An arginine, long and positively charged, sits in a loop near tryptophan and leucine side chains at this site on acyloxyacyl hydrolase from Crenobacter. The binder is a 113-residue nanobody, numbered sequentially along its chain. Every structure here is computed, and every outcome is a model's judgment of the interface rather than a measurement.

Target, possibly one domain of the protein: MGRIVTGVAVCVLAQAAWAVDAVGLSVGQVSRPHWQGELDDLRVALGWTLPWRWLDDDTGALVTRAELEAGRHDTETGRVWSVSALPVLHYRFKTVRAGWGPFVEAGLGLAWLSETVWAPGYDLSSRWQFASRLGVGYAFGAHELSAEARHFSNGGLKHPNPGADMFALRYRWLL

Starting nanobody: DVQLQASGGGSVQAGGSLRLSCVASQNISIFNRIGWYRQVPGSQRERVALIHDDVEIYAGSVEGRFTISRDNAKNSIYLQMNNLKPEDSAVYYCRATNIKEYWGQGTQVTVSS

Folding the sequences together gives this model.
């Protein structure tokens, strides 16, 4: 036994963190309300693989994942922080080398924003947003590289609902 | 609760082979990460092999020599260990996780020169 865990709060947090099986980093740009020519969308993620699988055959497999993600978005009106929780569908194509291959993924979940105004006259109206993600990438064993598009929308539940868009490159490490 | 029973350990001379087995008390198809770990007394438990969403991940010291596999029909997880070296001597533990984590009781592998 190589690790000693002390304290009740540490044990509770350690048990929750113990189930984490992936970590991710995304670096990209806010593209809407508009591009500012800088790397202004940064995200870190913790991931969990869920037990549901479909379409499992010689072509590929559809797996389910969950992610908890924190983001920093530097906007015209200042820095915005986000926390997102997304279920994710991840389709991986099988190749001759097990665990290597292209993949596509899509996610839809919820985010909380620290600020709703992202540019002068551009108000997302709600700190709560639906968060969506589309990604394409390639897995190299335990490592994944992908390009992703991300979107925030309040779903028309508050007005205005202009949304926010981000494009990023992502690295994910399966633990 | 899920119970994992590890077996297949033993003594073997260097260059030999062993196959470890781990049988689960419940359907193992619900586990997304299935692996084998080993521990030498006085050291921390280290990961040897893992299946994570069909990705096989191996420690560098065992890559090319060990093969992890699963058989959902038999509720079993396997580790085929070939070309064993004295430094592979350890207690080997199987592990299965989804949101919760479960460990086997361990099986001793001893490789003599």
């Amino acid at each position: 036994m190589g690790r000693i865990v002390t304290g009740v709060a540490v044990c509770v947090l350690a048990q929750a963190a113990w189930a984490v099986d992936a970590v991710g980093l995304s670096v990209g740009q806010v593209s809407r309300p508009h591009w500012q020519g800088e790397l202004d969308d940064l995200r870190v993620a913790l991931g969990w693989t869920l037990p549901w699988r479909w379409l499992d055959d010689d072509t590929g497999a559809l797996v389910t994942r969950a992610e908890l993600e924190a983001g920093r978005h530097d906007t015209e009106t200042g820095r915005v922080w986000s926390v997102s929780a997304l279920p994710v569908l991840h389709y991986r194509f099988k190749t001759v080398r097990a665990g290597w291959g292209p993949f596509v993924e899509a996610g839809l979940g919820l985010a909380w924003l620290s600020e709703t105004v992202w540019a002068p006259g551009y108000d997302l109206s709600s700190r709560w947003q639906f968060a969506s993600r589309l990604g394409v990438g390639y897995a190299f064993g335990a490592h994944e590289l992908s390009a992703e598009a991300r979107h925030f929308s309040n779903g028309g539940l508050k007005h205005p609902n202009p949304g926010a868009d981000m494009f990023a490159l992502r690295y994910r490490w399966l633990l | 609760d899920v119970q994992l029973q590890a077996s297949g350990g033993g003594s073997v001379q260097a260059g030999g082979s062993l196959r470890l087995s781990c049988v689960a008390s419940q359907n193992i198809s619900i586990f997304n990460r299935i692996g084998w770990y080993r521990q030498v007394p006085g050291s921390q438990r280290e990961r040897v092999a893992l299946i994570h969403d069909d990705v096989e991940i191996y420690a560098g010291s065992v890559e090319g020599r060990f093969t992890i596999s699963r058989d959902n029909a038999k509720n079993s997880i396997y580790l085929q260990m070939n070309n064993l070296k004295p430094e592979d001597s350890a207690v080997y533990y199987c592990r299965a996780t989804n949101i919760k984590e479960y460990w086997g009781q361990g099986t001793q592998v001893t490789v003599s020169s």

The baseline is the best design so far, initially the starting nanobody, which the model cannot place confidently on the target.

Problem: What does N32E/L50W do to the binder's CDR1 and CDR2 loops?

Solution: The design scores below the baseline. With an added charge and a bulky ring it still lacks a reliable pose, so contacts cannot explain the drop.

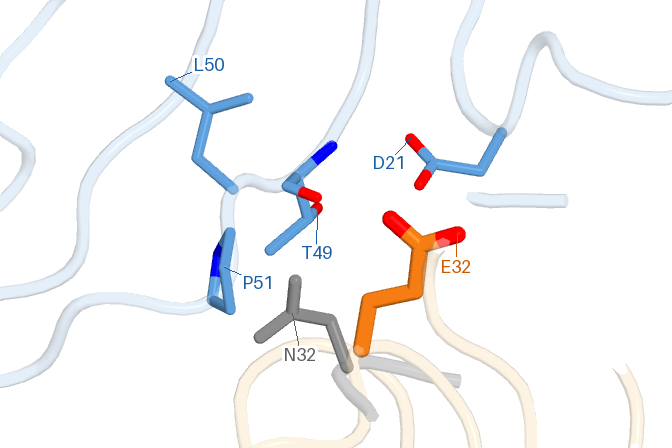
N32E near target D21, T49, L50 and P51, with the old side chain gray, the new one orange and target residues blue. Only one of the repeated predictions is pictured each time, with dashes for its possible hydrogen bonds; the description keeps to bonds found in a majority of the models.

Problem: How does H52Y in CDR2 fare?

Solution: The predicted effect is negative. Placement is uncertain with either ring, leaving the cause unclear.

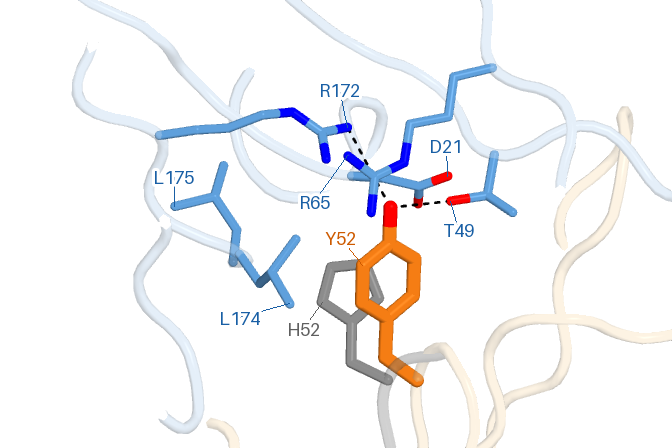
H52Y near target D21, T49, L174 and L175.

Problem: What happens with N32P in CDR1?

Solution: The modelled interaction gets stronger, and this design becomes the baseline. A confident pose appears, with the proline against target T49 and P51. Proline restricts the backbone and offers a compact nonpolar ring, either of which may help the loop settle here.

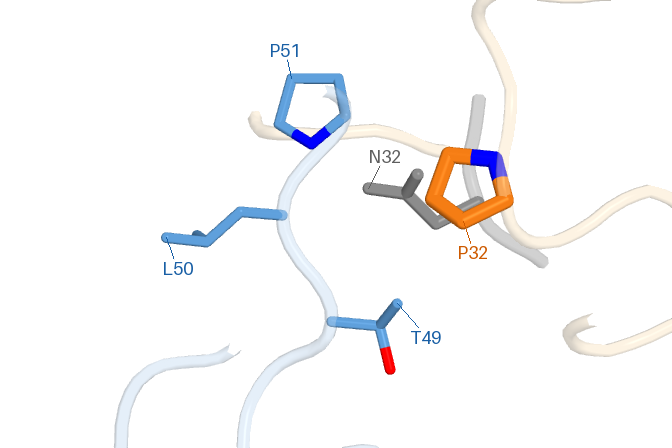
N32P with target T49, L50 and P51.

Problem: What follows from L50I/D53G/I57V, all in CDR2?

Solution: There is a large predicted loss, and no dependable pose. In the baseline, binder D53 forms salt bridges with target R53 and R65 and a backbone hydrogen bond to target R92. Binder L50 and I57 only graze the target, both near its L175. Removing the acid is a plausible cause, but it is not isolated.

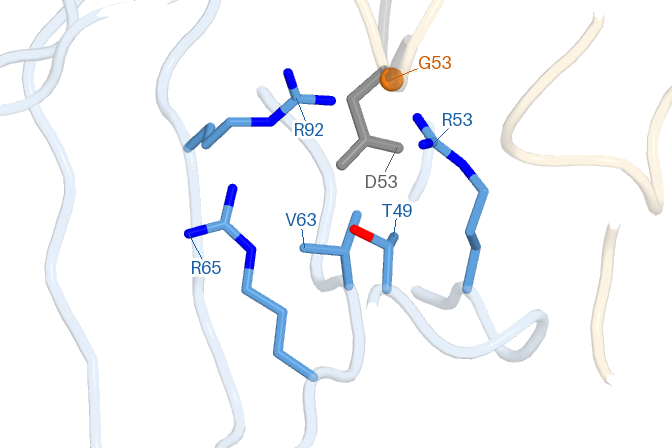
D53G laid onto the earlier pose, with target R53, R65 and R92.

Problem: How does P32S/D53Y compare?

Solution: It scores far below the baseline and cannot be placed reliably. The binder gives up both the proline that lies against target T49 and P51 and the acid that pairs with the arginines. Either could matter.

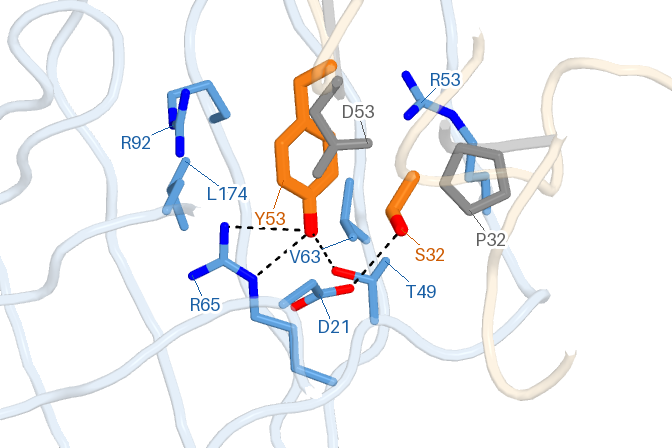
P32S/D53Y with target T49, R53, R65 and R92.

Problem: What does D53N do by itself?

Solution: The modelled interaction gets weaker. Asparagine keeps aspartate's shape without its charge, and the salt bridges give way to glancing contact with target T49, R53, V63 and R65. Binder P32 also slips off target P51. In this setting, the charge appears useful.

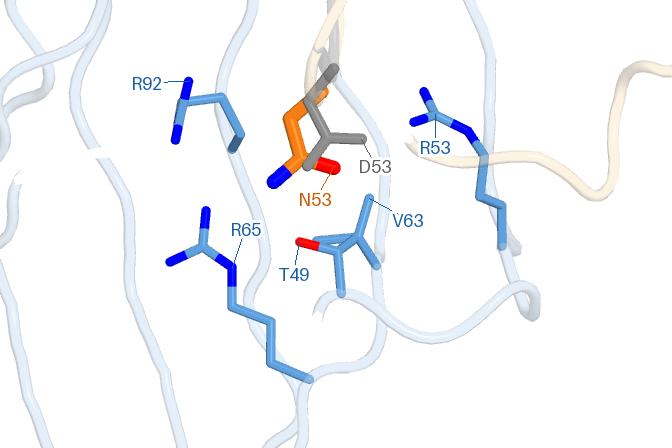
D53N with target T49, R53, V63 and R65.

Problem: What comes of H52N/N98T, spanning CDR2 and CDR3?

Solution: A large predicted gain makes this the new baseline. Binder N52 keeps histidine's hydrogen bond to target T49 and its packing on L174, but drops the contacts with target D21 and L175. Binder position 98 trades packing on target P51 for a light touch on T49.

Elsewhere, binder P32 reaches target L50 and binder R33 forms a salt bridge with target D21. Binder D53 settles against target V63 while losing its bridge to R65. The interface seems to reseat, though this design cannot apportion the credit.

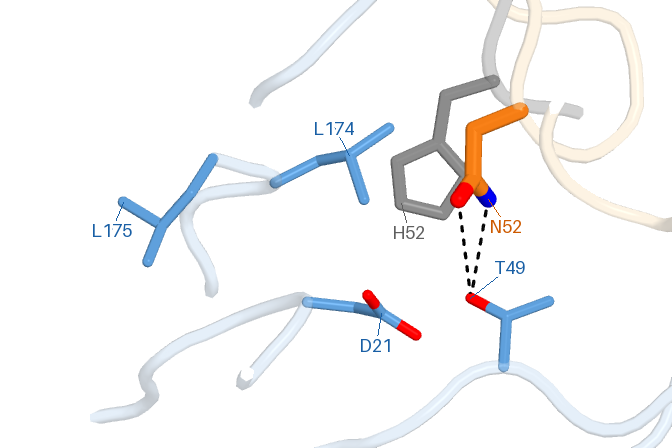
H52N with target D21, T49, L174 and L175.

Problem: What is the effect of R33M/D54L in CDR1 and CDR2?

Solution: It is predicted to be very damaging, and the pose becomes uncertain. Binder R33 pairs with target D21 and hydrogen-bonds to the backbone of target L175, while binder D54 pairs with target R53. Nonpolar replacements can do none of this, but their separate costs are unknown.

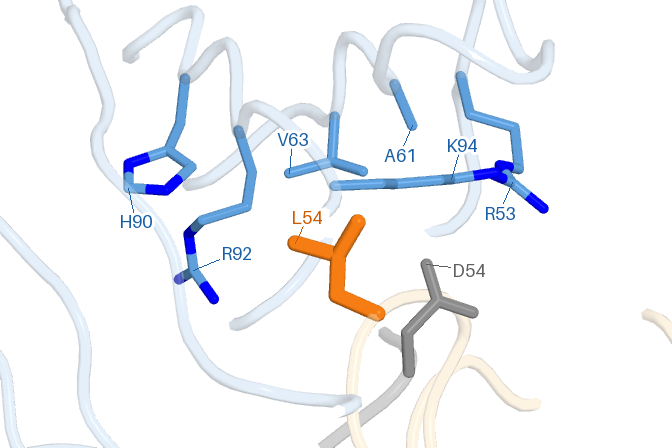
D54L with target R53, V63, R92 and K94.

Problem: Where does T97S/E101A in CDR3 rank?

Solution: It scores above the baseline and replaces it. Neither original residue touches the target steadily, and afterwards binder S97 merely brushes target D21 while A101 stays clear. However, binder T98 gains a hydrogen bond to the target T49 backbone, and binder I99 packs against target W48. The smaller side chains may help indirectly by letting CDR3 shift.

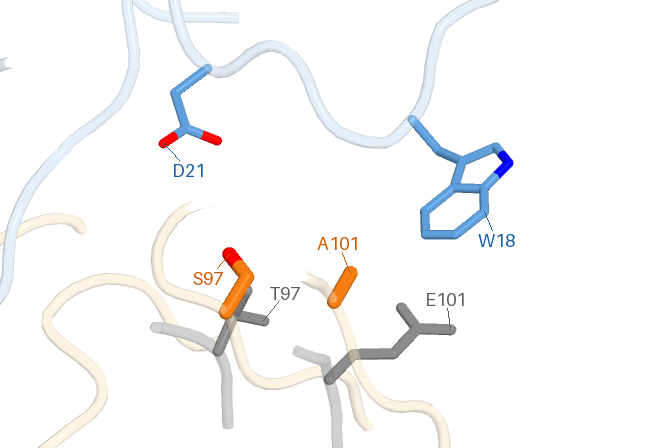
T97S/E101A with target W18 and D21.

Problem: What happens when N52H restores the histidine?

Solution: The predicted effect is negative. Histidine still hydrogen-bonds to target T49 and packs on L174, and it adds contact with D21. Binder I99 even gains a backbone hydrogen bond with target A19. But binder P32 leaves target L50 and P51, and binder R33 loses its salt bridge. The smaller asparagine probably lets its neighbors fit better.

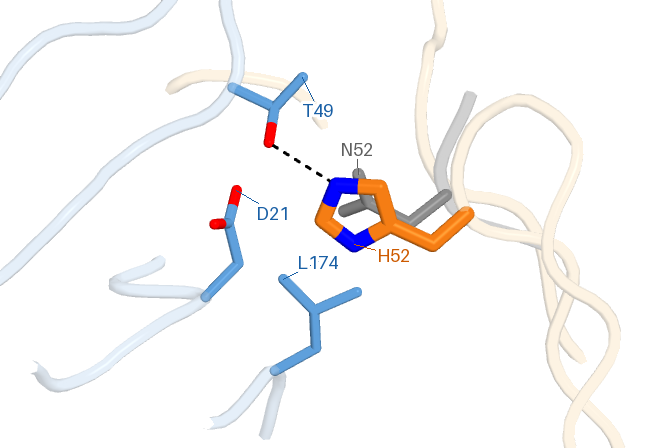
N52H with target D21, T49 and L174.

Problem: What does I30L in CDR1 change?

Solution: It is predicted to be tolerated, scoring about level, and the baseline stays. Both isomers only skim target P51, so their branching seems to matter little.

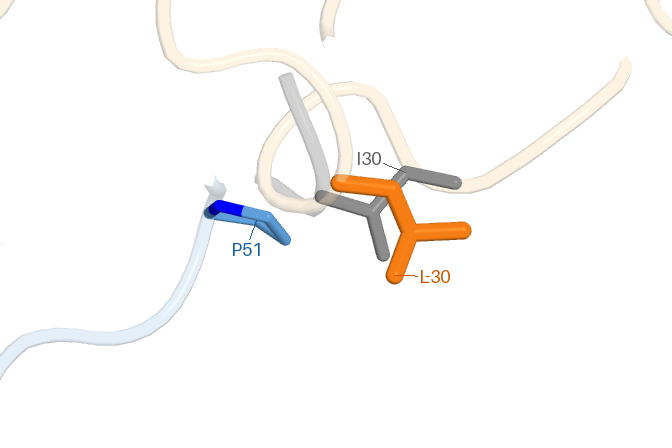
I30L with target P51.

Problem: How does P32S/N52L/V55S fare across CDR1 and CDR2?

Solution: The modelled interaction gets much weaker, with no trustworthy pose. The binder loses the proline against target T49, L50 and P51, the amide that hydrogen-bonds to T49, and the valine against target G141 and L174. Any of these could contribute.

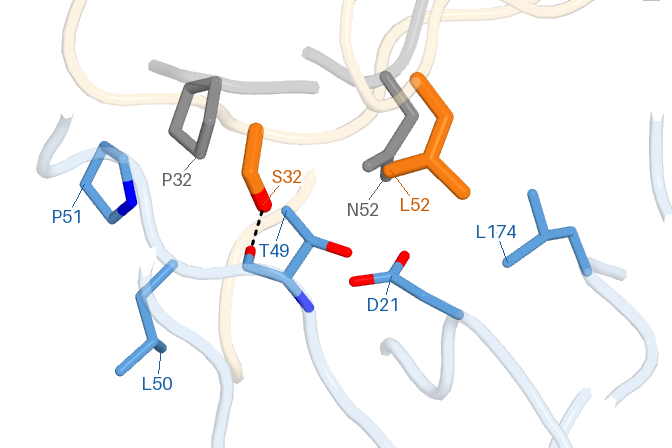
P32S/N52L with target T49, L50, P51 and L174.

Problem: What follows from L50P/D54K in CDR2?

Solution: It scores far below the baseline, and confident placement is lost. Lysine puts a positive charge where binder D54 pairs with target R53, inviting repulsion. Binder L50 has little contact with target L175, but a proline there could distort the nanobody's backbone.

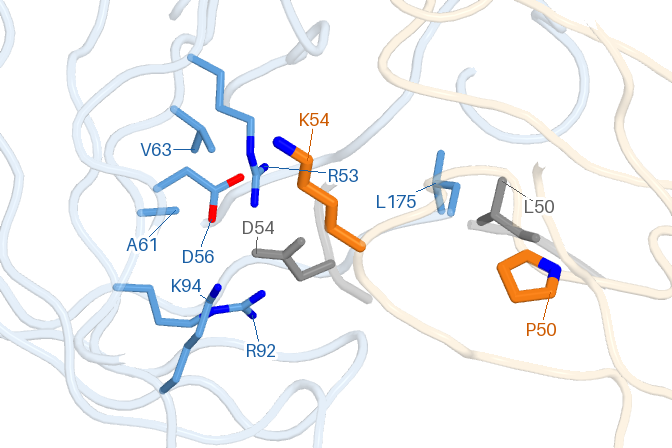
L50P/D54K laid onto the earlier pose, with target R53 and L175.

Problem: What does D53Q/I57E in CDR2 do together with R95Y in CDR3?

Solution: The result is a large predicted loss. Binder Q53 rests on target T49 and V63 without the salt bridge to R53. Binder E57 only grazes target A142, where isoleucine packs on both A142 and L174, suggesting that a charge suits this nonpolar patch poorly. Binder position 95 remains in faint contact with target A19.

Although binder I99 gains a backbone hydrogen bond with target A19, binder N52 loses its bond to target T49 and its packing on L174, and binder P32 leaves target L50.

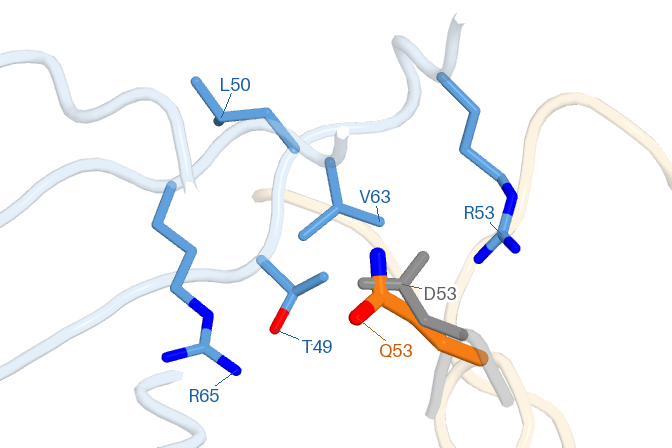
D53Q with target T49, R53 and V63.

Problem: How does P32I/D54Y compare?

Solution: The predicted effect is strongly negative, leaving no reliable pose. Isoleucine is nonpolar but lacks proline's backbone constraint, and tyrosine cannot replace the salt bridge to target R53. The two effects cannot be separated.

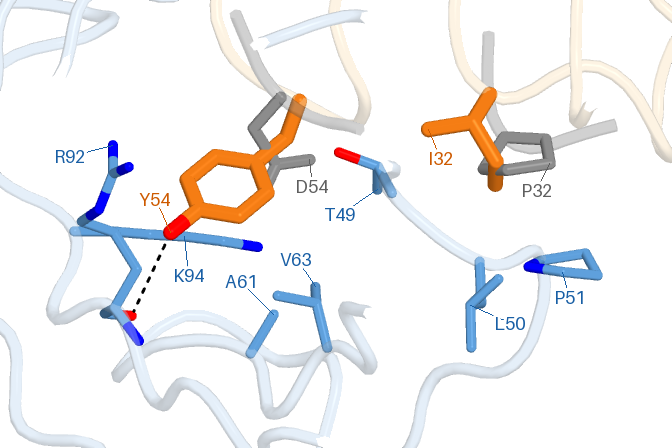
P32I/D54Y with target T49, L50, P51 and R92.

Problem: What comes of I30L/R33V/D53N across CDR1 and CDR2?

Solution: It is predicted to be advantageous and becomes the baseline. Binder L30 still skims target P51. Binder V33 gives up arginine's links to target D21 and L175 and packs against T49 instead. Binder N53 exchanges the salt bridge to target R53 for a hydrogen bond and stays against V63.

Alone, I30L is neutral and D53N is a predicted loss on an earlier baseline. Valine's packing may explain the gain, or the reseated interface may accommodate asparagine better, but no design separates these possibilities.

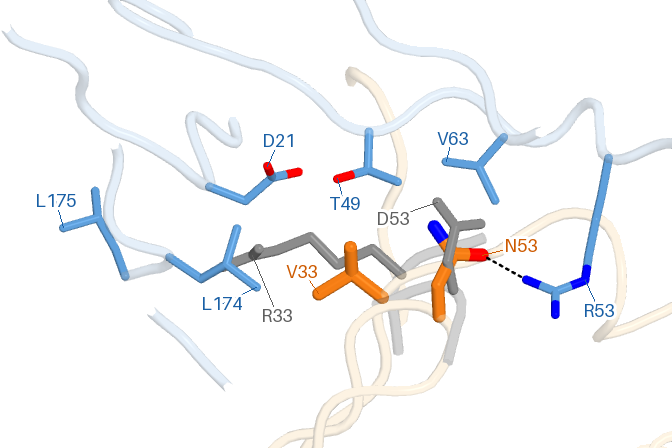
R33V/D53N with target D21, T49, R53 and V63.

This is the best design overall. It scores far above the start, has a confident predicted interface, and carries I30L/N32P/R33V/H52N/D53N/T97S/N98T/E101A.

Final nanobody: DVQLQASGGGSVQAGGSLRLSCVASQNISLFPVIGWYRQVPGSQRERVALINNDVEIYAGSVEGRFTISRDNAKNSIYLQMNNLKPEDSAVYYCRASTIKAYWGQGTQVTVSS

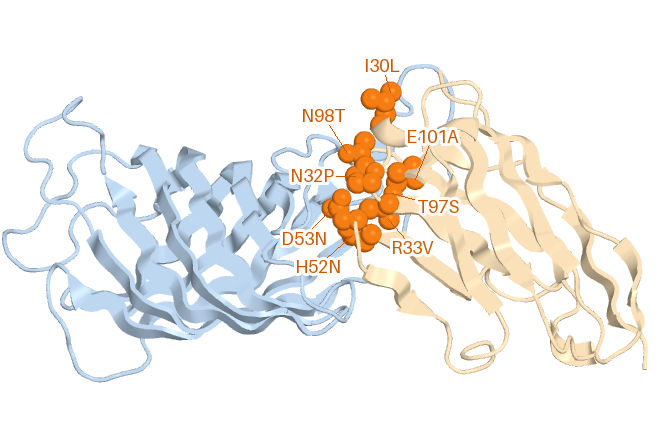
The final complex, with the target pale blue, the binder pale orange and side chains that differ from the start as orange spheres.

The predictions favor compact side chains around target T49, L50 and P51. Proline at binder 32 and a small amide at 52 have the clearest support, and V33 adds packing on target T49. Beside target R53, they favor an acid at binder 54, though it is only ever changed alongside other residues. Binder 53 can be aspartate or, in the right surroundings, asparagine.

Nonpolar binder V55 and I57 cover target G141, L174 and A142, while framework R47 hydrogen-bonds to the target L175 backbone. In CDR3, T98 bonds to the target T49 backbone, I99 packs on target W48 and L50 and bonds to the A19 backbone, and K100 lies against target W18.

The predictions disfavor rings at binder 52. On the less certain evidence of combined mutations, they also disfavor replacing P32, removing the acid at 54, putting glycine or longer side chains at 53, and placing a charge at 57.